Refining a minibinder against a phage head-tail adaptor

The starting design is a 73-residue minibinder that lays its third strand alongside a strand of its target, the phage head-tail adaptor from Clostridium perfringens. Nothing here is measured in a lab: structures and outcomes alike are computed.

Target: MKVDIGMLRDKCEVVREQITINELGFNEKEYITVCSPYCYREPIDSTAYFSANKSGTTLKYKYYIRRRELDESLFIRYKDKLYNIVHVTKDIRKPLMEILAEVRE

Starting design: GVEEEIRRLARGKTVKAVVIVPDKGDILMAIIELEDKNGVTSEEAVYFPKSELNYTINIILGYGVTDEFVVLV

Predicted complex (target, then binder):
Amino acid sequence: MKVDIGMLRDKCEVVREQITINELGFNEKEYITVCSPYCYREPIDSTAYFSANKSGTTLKYKYYIRRRELDESLFIRYKDKLYNIVHVTKDIRKPLMEILAEVRE
Amino acid sequence: GVEEEIRRLARGKTVKAVVIVPDKGDILMAIIELEDKNGVTSEEAVYFPKSELNYTINIILGYGVTDEFVVLV
Repeated sequence: MKVDIGMLRDKCEVVREQITINELGFNEKEYITVCSPYCYREPIDSTAYFSANKSGTTLKYKYYIRRRELDESLFIRYKDKLYNIVHVTKDIRKPLMEILAEVRE
Repeated sequence: GVEEEIRRLARGKTVKAVVIVPDKGDILMAIIELEDKNGVTSEEAVYFPKSELNYTINIILGYGVTDEFVVLV
């Protein structure tokens, strides 16, 4: 099925990780929103992806959003859960980009 | 109406991009990309009937669009 812009009806956040030191000297992790795009999410069979990219057997999702600047150093927050970005696929000639993300435990 | 909704969404923000697509029946959806003063972007959806397409386009153009305005209807 071809995903188009009209299918982007869900919401997610793209966030960056920031480590700060609190008043007691301990490290604290924060996740700072970079953008809040509409998206379309679908589950992906990690077995097939593992063969191509050597990723583990964790459950993965593919997120489609409008093309923008982001890379694998960022995270996706979806319904209060964080996902590691495994791979970003974008083509300057296409309006959408694909983000392969895996659940963070 | 549509003008008041767009005014509320764009208050204090830059309109970067707009994509207008069919939703259902005679309703269209505008996806509006906004950027706040800190550079954080968000996307908002506004729904309006096809009969208000030209009206809605003119309202949005009044705010200025920095990157792109695309109508796919």

Binder T41 and E43 pair backbone to backbone with the target strand carrying V34 and S36, and binder A45 rests against target Y38. On one side, binder E33, E43 and E68 form salt bridges with a basic patch made by target R66 and R68. On the other, binder D23 and M29 meet target R9, while binder V19 leans on target I5. Each candidate is made from the best design so far, called the template, and compared with it.

The first candidate carries A17→G, at a first-strand alanine that only grazes target R66. It ranks lower, and the template stays. No reliable pose emerges, so its contacts cannot be read. Glycine makes a backbone more flexible and may loosen this strand.

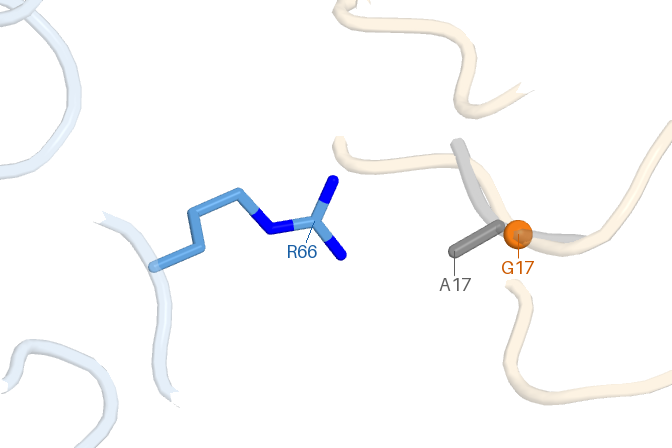
A17→G beside target R66, with the old side chain in gray, the new one in orange and target residues in blue. Dashes in these pictures mark polar contacts in a single prediction; the text follows the consensus of the predictions, so the two can differ.

Two changes come together in the third strand, V40→T and S42→A. The valine lightly touches target T33 and V34, and the serine brushes target S36. This candidate is expected to be a stronger binder and becomes the template. Binder T40 now packs against target T33, while A42 remains a marginal contact. Threonine keeps the branched shape that suits strands and may fit better here, but neither change can be credited separately.

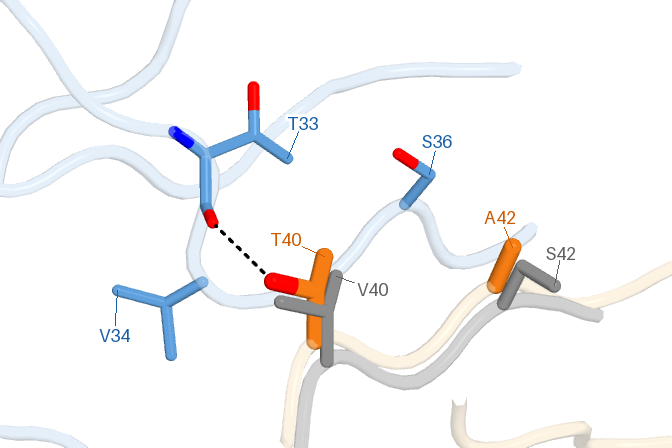
V40→T and S42→A with target T33, V34 and S36.

In the second strand, M29→Q replaces a methionine lying against target R9. The change is computed to be unfavorable and is dropped. The binder can no longer be placed with confidence. Glutamine's polar amide may be a poor substitute for methionine along the hydrocarbon stem of the arginine.

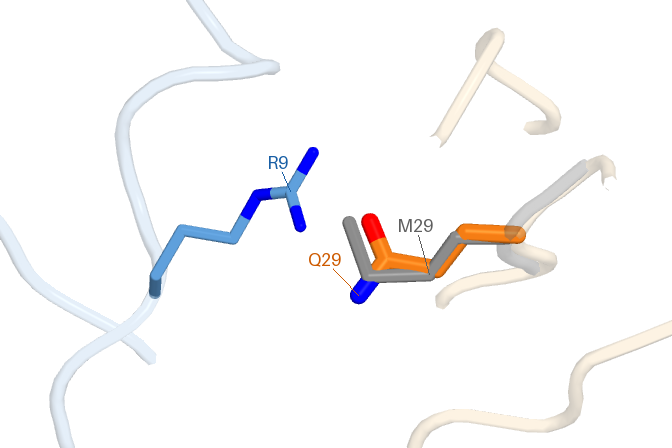
M29→Q next to target R9.

E43→D shortens a central binder residue by one carbon. The glutamate makes hydrogen bonds with target K11, S36 and Y38, packs against P37 and Y38, and bridges to R66 and R68. The candidate ranks higher and takes over as the template. Aspartate keeps all of this except the salt bridge to target R66. A less flexible acid may be easier to hold in place, though the contacts alone do not explain the gain.

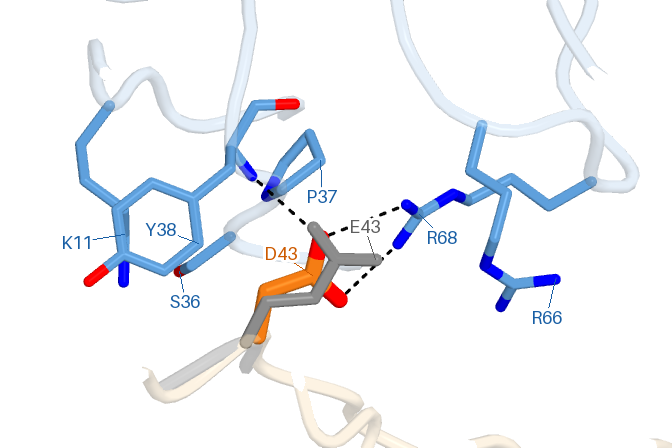
E43→D among target K11, S36, P37, Y38, R66 and R68.

A17→D puts an acid where the binder's alanine skims target R66. The result is expected to be a much weaker binder, so alanine stays. D17 does form a salt bridge with R66, but binder E33 loses its own. The two acids probably compete for the arginine, a reminder to check what a new contact displaces.

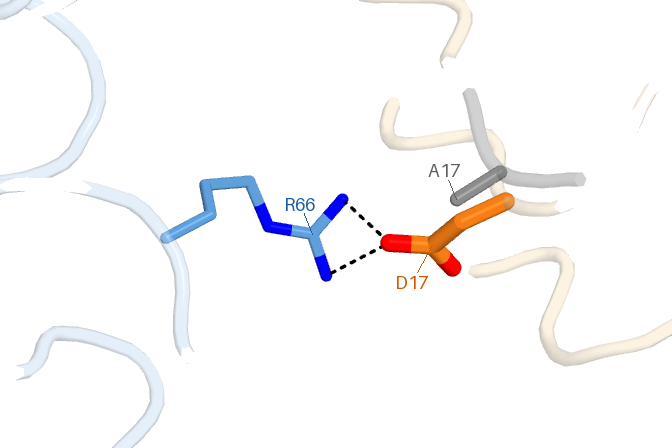
A17→D facing target R66.

With G39→R, a third-strand glycine in faint contact with target V34 gains a long, charged side chain. This is computed to be favorable, and R39 joins the template. Its contact with V34 is still faint, leaving the gain unexplained at the interface. One possibility is that arginine steadies the pairing strand better than glycine does.

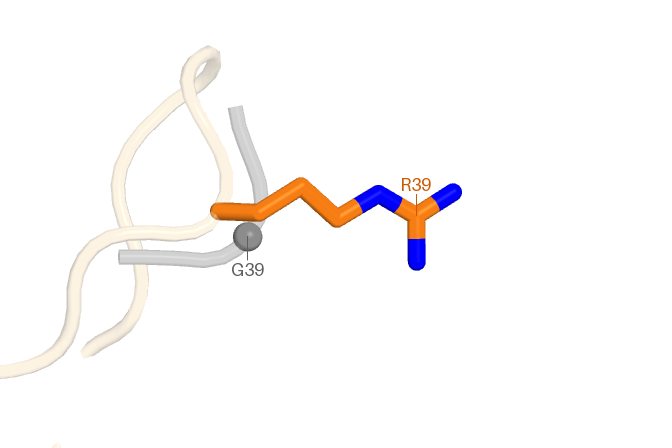
G39→R, with no target residue near enough to be drawn.

The next candidate, A17→L, places a larger hydrophobic group at the binder alanine on the fringe of target R66. It ranks far lower and is set aside. No dependable pose is found. Leucine may crowd the spot where R66 meets the binder's acids.

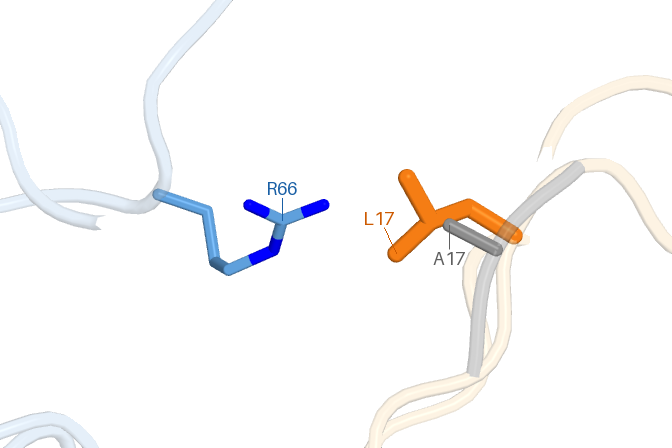
A17→L near target R66.

D23→Y exchanges the first-strand aspartate that forms a salt bridge with target R9 for an aromatic residue. A weaker binder is expected, and the template keeps D23. The tyrosine hardly reaches R9, although binder Y47 now packs against that arginine and hydrogen bonds to it. These new contacts apparently do not repay the lost charge pair.

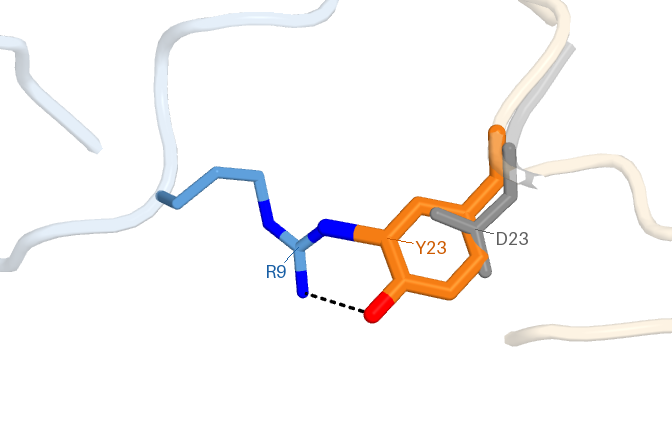
D23→Y alongside target R9.

E33→Q keeps the shape but removes the charge of the second-strand glutamate that bridges to target R66 and R68. The change is computed to be strongly unfavorable and is not kept. Q33 merely rests on R66, and the interface rearranges. Binder V21 and P22 pick up target R9 and binder I31 meets target Y38, but the binder loses the D23 salt bridge, the T40 packing and the backbone pairing of T41 with target V34. The charge seems to help position the whole binder.

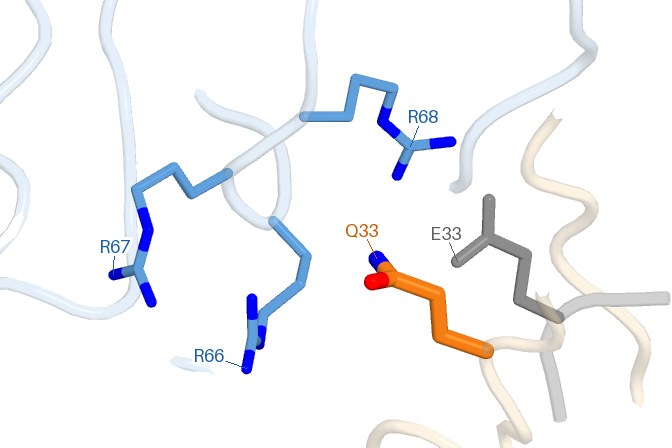
E33→Q with target R66, R67 and R68.

A45→W installs the largest side chain where a third-strand alanine sits against target Y38. This candidate ranks far below the template and is discarded. The tryptophan packs against target L8, R9 and Y38, and binder I31 gains contact with target I5. The added contacts do not account for the drop; perhaps the ring fits only by straining the neighboring strand pairing.

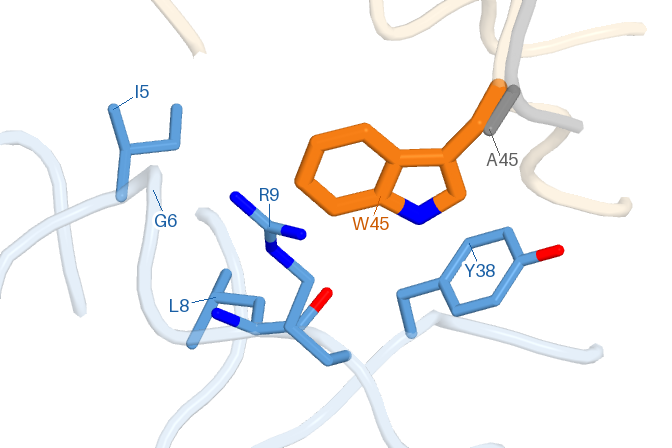
A45→W amid target I5, G6, L8, R9 and Y38.

R39→V swaps the binder arginine that brushes target V34 for a short, branched residue. It is expected to make a much weaker binder, and R39 remains. The valine has no lasting contact with the target, and the binder shifts position. Since valine generally favors strands, strand stability alone is unlikely to explain the preference for arginine, whose length or charge may matter.

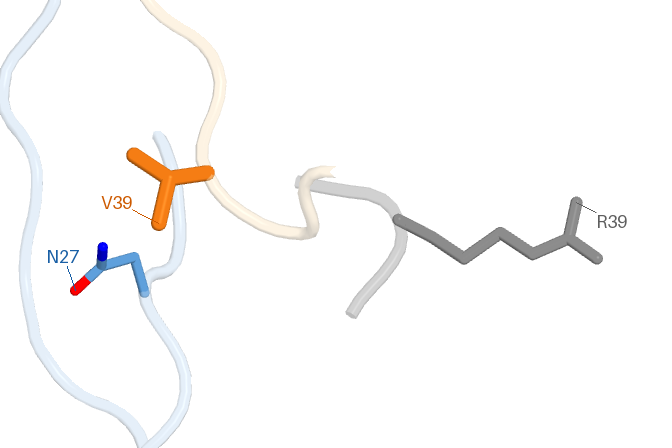
R39→V with target N27, the old binder laid onto the new pose.

M29→R brings a positive charge to the binder methionine that lies along target R9. The candidate ranks far higher and becomes the template. R29 hydrogen bonds to the backbone of target L8, and binder A45 gains a backbone hydrogen bond to target Y38. These bonds appear to outweigh having a like charge close to R9. Arginine has a longer hydrocarbon stem and more reach than glutamine, which may be why the two fare so differently.

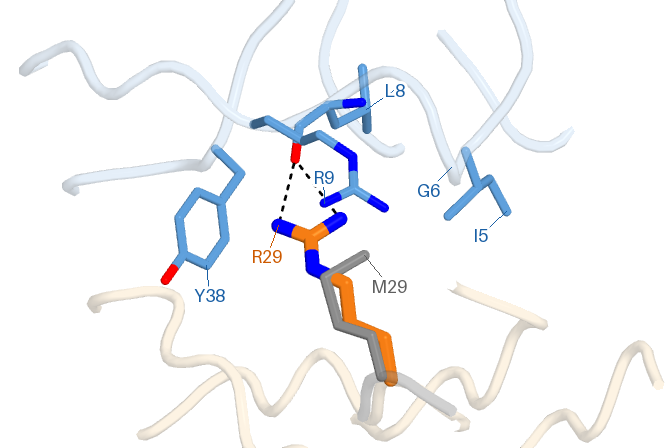
M29→R surrounded by target I5, G6, L8, R9 and Y38.

Near the binder's C terminus, L72→H alters a loop leucine that just touches target I5. It ranks about level with the template, which is retained. Histidine makes no persistent contact, suggesting that the leucine's touch contributes little.

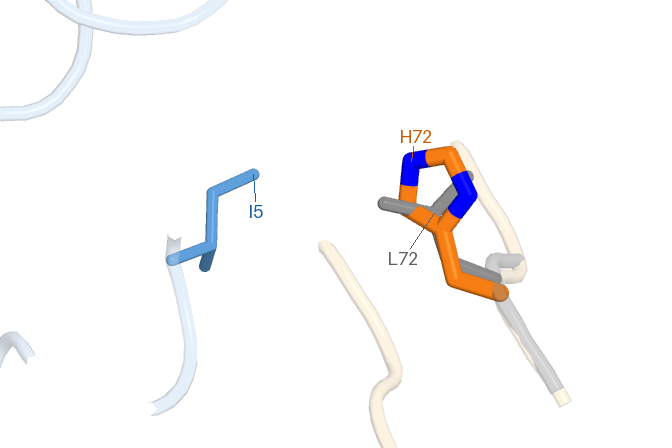
L72→H near target I5.

Another candidate combines R39→V with T40→W. In the template, the arginine grazes target V34 and the threonine packs against target T33. The pair is computed to be highly unfavorable, and neither is carried forward. W40 covers T33 and V34, and V39 touches V34 lightly, but binder A45 loses its hydrogen bond to target Y38. Because R39→V alone was very costly in an earlier template, the tryptophan's share is unclear.

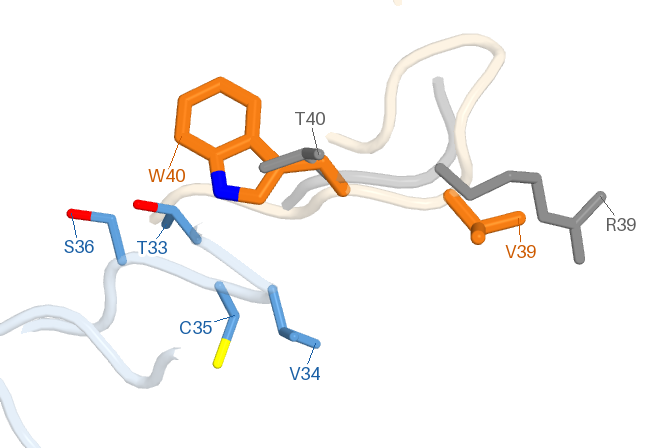
R39→V and T40→W along target T33, V34, C35 and S36.

E33→L makes a hydrophobic residue of the binder glutamate paired with target R66 and R68. This is expected to be a far weaker binder, so the template stands. The prediction settles on no trustworthy pose, probably because leucine offers the arginines neither charge nor hydrogen bonds.

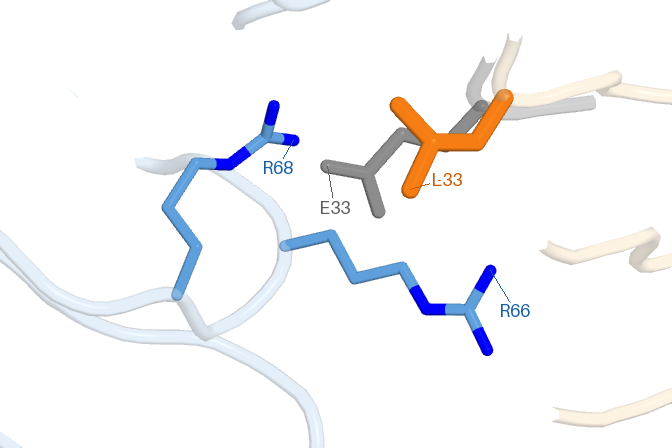
E33→L opposite target R66 and R68.

E33→G removes that same salt-bridging side chain altogether. The candidate ranks much lower and is rejected. Glycine holds no stable contact with the target. With glutamine, leucine and glycine all faring badly, the missing negative charge is the likeliest common cause.

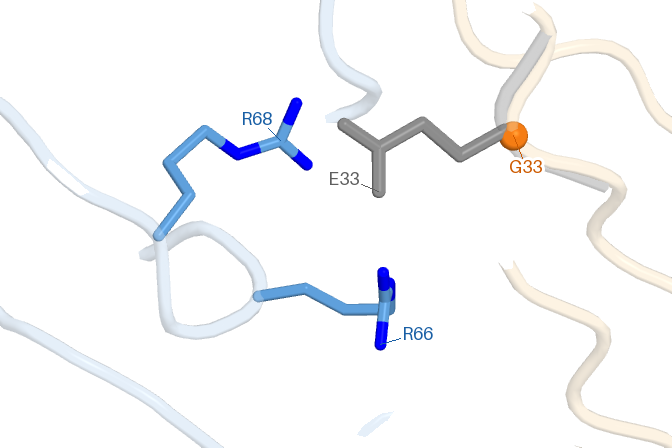
E33→G with target R66 and R68.

D43→I replaces the binder aspartate that nestles against target P37 and Y38, hydrogen bonds with K11, S36 and Y38, and pairs with R68. The change is computed to be very unfavorable, and D43 stays. There is no confident placement to inspect. Isoleucine's side chain can form neither a hydrogen bond nor a salt bridge, so it plausibly leaves this polar site unsatisfied.

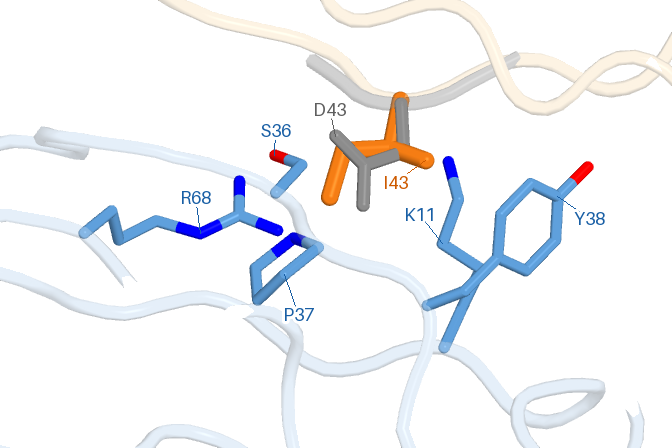
D43→I laid onto the earlier design's pose, with target K11, S36, P37, Y38 and R68.

D67→N neutralizes a binder loop aspartate that has no regular contact with the target. Predicted binding is essentially unchanged, and the template is left as it is. Asparagine also stays out of the interface, which suggests that negative charge counts mainly where it has a partner.

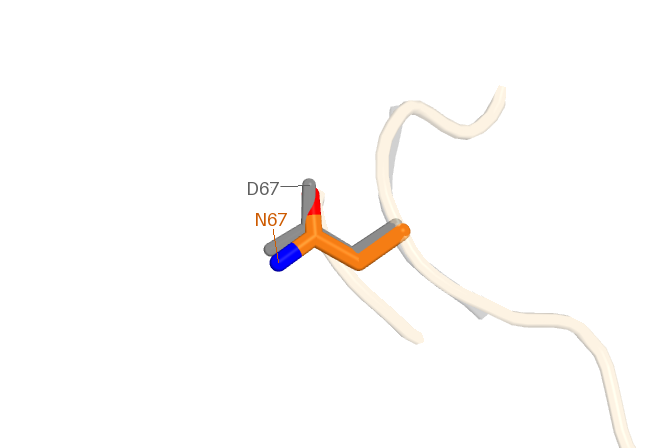
D67→N, with no target residue close enough to show.

A17→K and D43→L are made together, at the binder alanine bordering target R66 and the aspartate that engages target K11, S36 through Y38, and R68. The candidate ranks far lower and is not adopted. It yields no reliable pose. Lysine could repel R66, and leucine gives up the acid's polar bonds, but their effects cannot be separated.

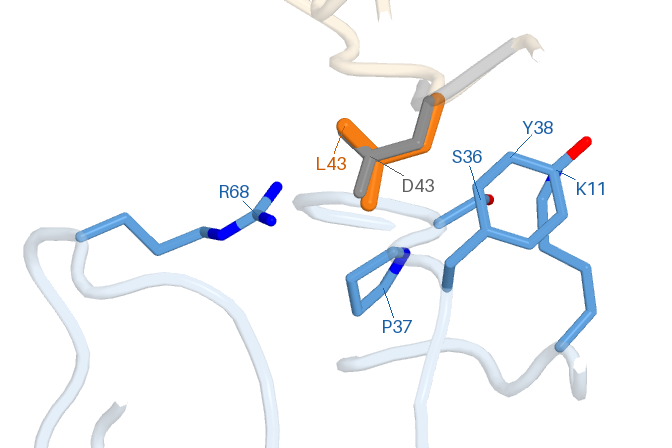
D43→L with target K11, S36, P37, Y38 and R68, the variant laid onto the earlier design's pose.

The best design carries M29→R, G39→R, V40→T, S42→A and E43→D. It ranks far higher than the starting design, and its interface is predicted with confidence.

Final design: GVEEEIRRLARGKTVKAVVIVPDKGDILRAIIELEDKNRTTADEAVYFPKSELNYTINIILGYGVTDEFVVLV

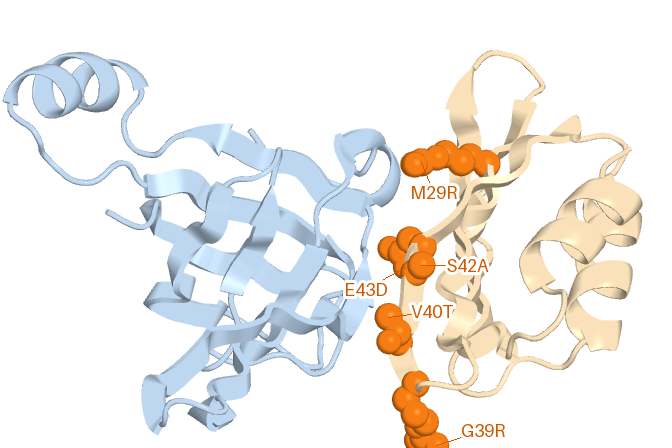
The whole final complex, with the target in pale blue, the binder in pale orange and side chains that differ from the start as orange spheres.

Against this target, the predictions favor a binder strand that pairs with target V34 and S36 through positions 41 and 43, supported by well-placed acids. Binder position 33 calls for a negative charge, with glutamate reaching target R66 and R68. Position 43 does best as aspartate, which meets target R68 and the backbone of Y38. Binder E68 also pairs with R66, though its importance is untested.

Around target L8 and R9, the favored binder residues are aspartate at 23 for the salt bridge and arginine at 29 for a hydrogen bond to the target backbone. Binder V19 and V21, never varied, supply hydrophobic contact with target I5. Along the pairing strand, arginine is preferred at 39 for reasons the contacts do not reveal, and T40 and A42 are favored as a pair. Alanine remains the best residue tried at 17 and 45, while loop positions 67 and 72 tolerate the changes made there.

The predictions argue against removing the acids at binder positions 23, 33 and 43, and against glutamine at 29, valine at 39, tryptophan at 45, or glycine, aspartate or leucine at 17. Overall, they favor preserving the strand pairing and the key salt bridges around it over adding bulk to touch more of the target.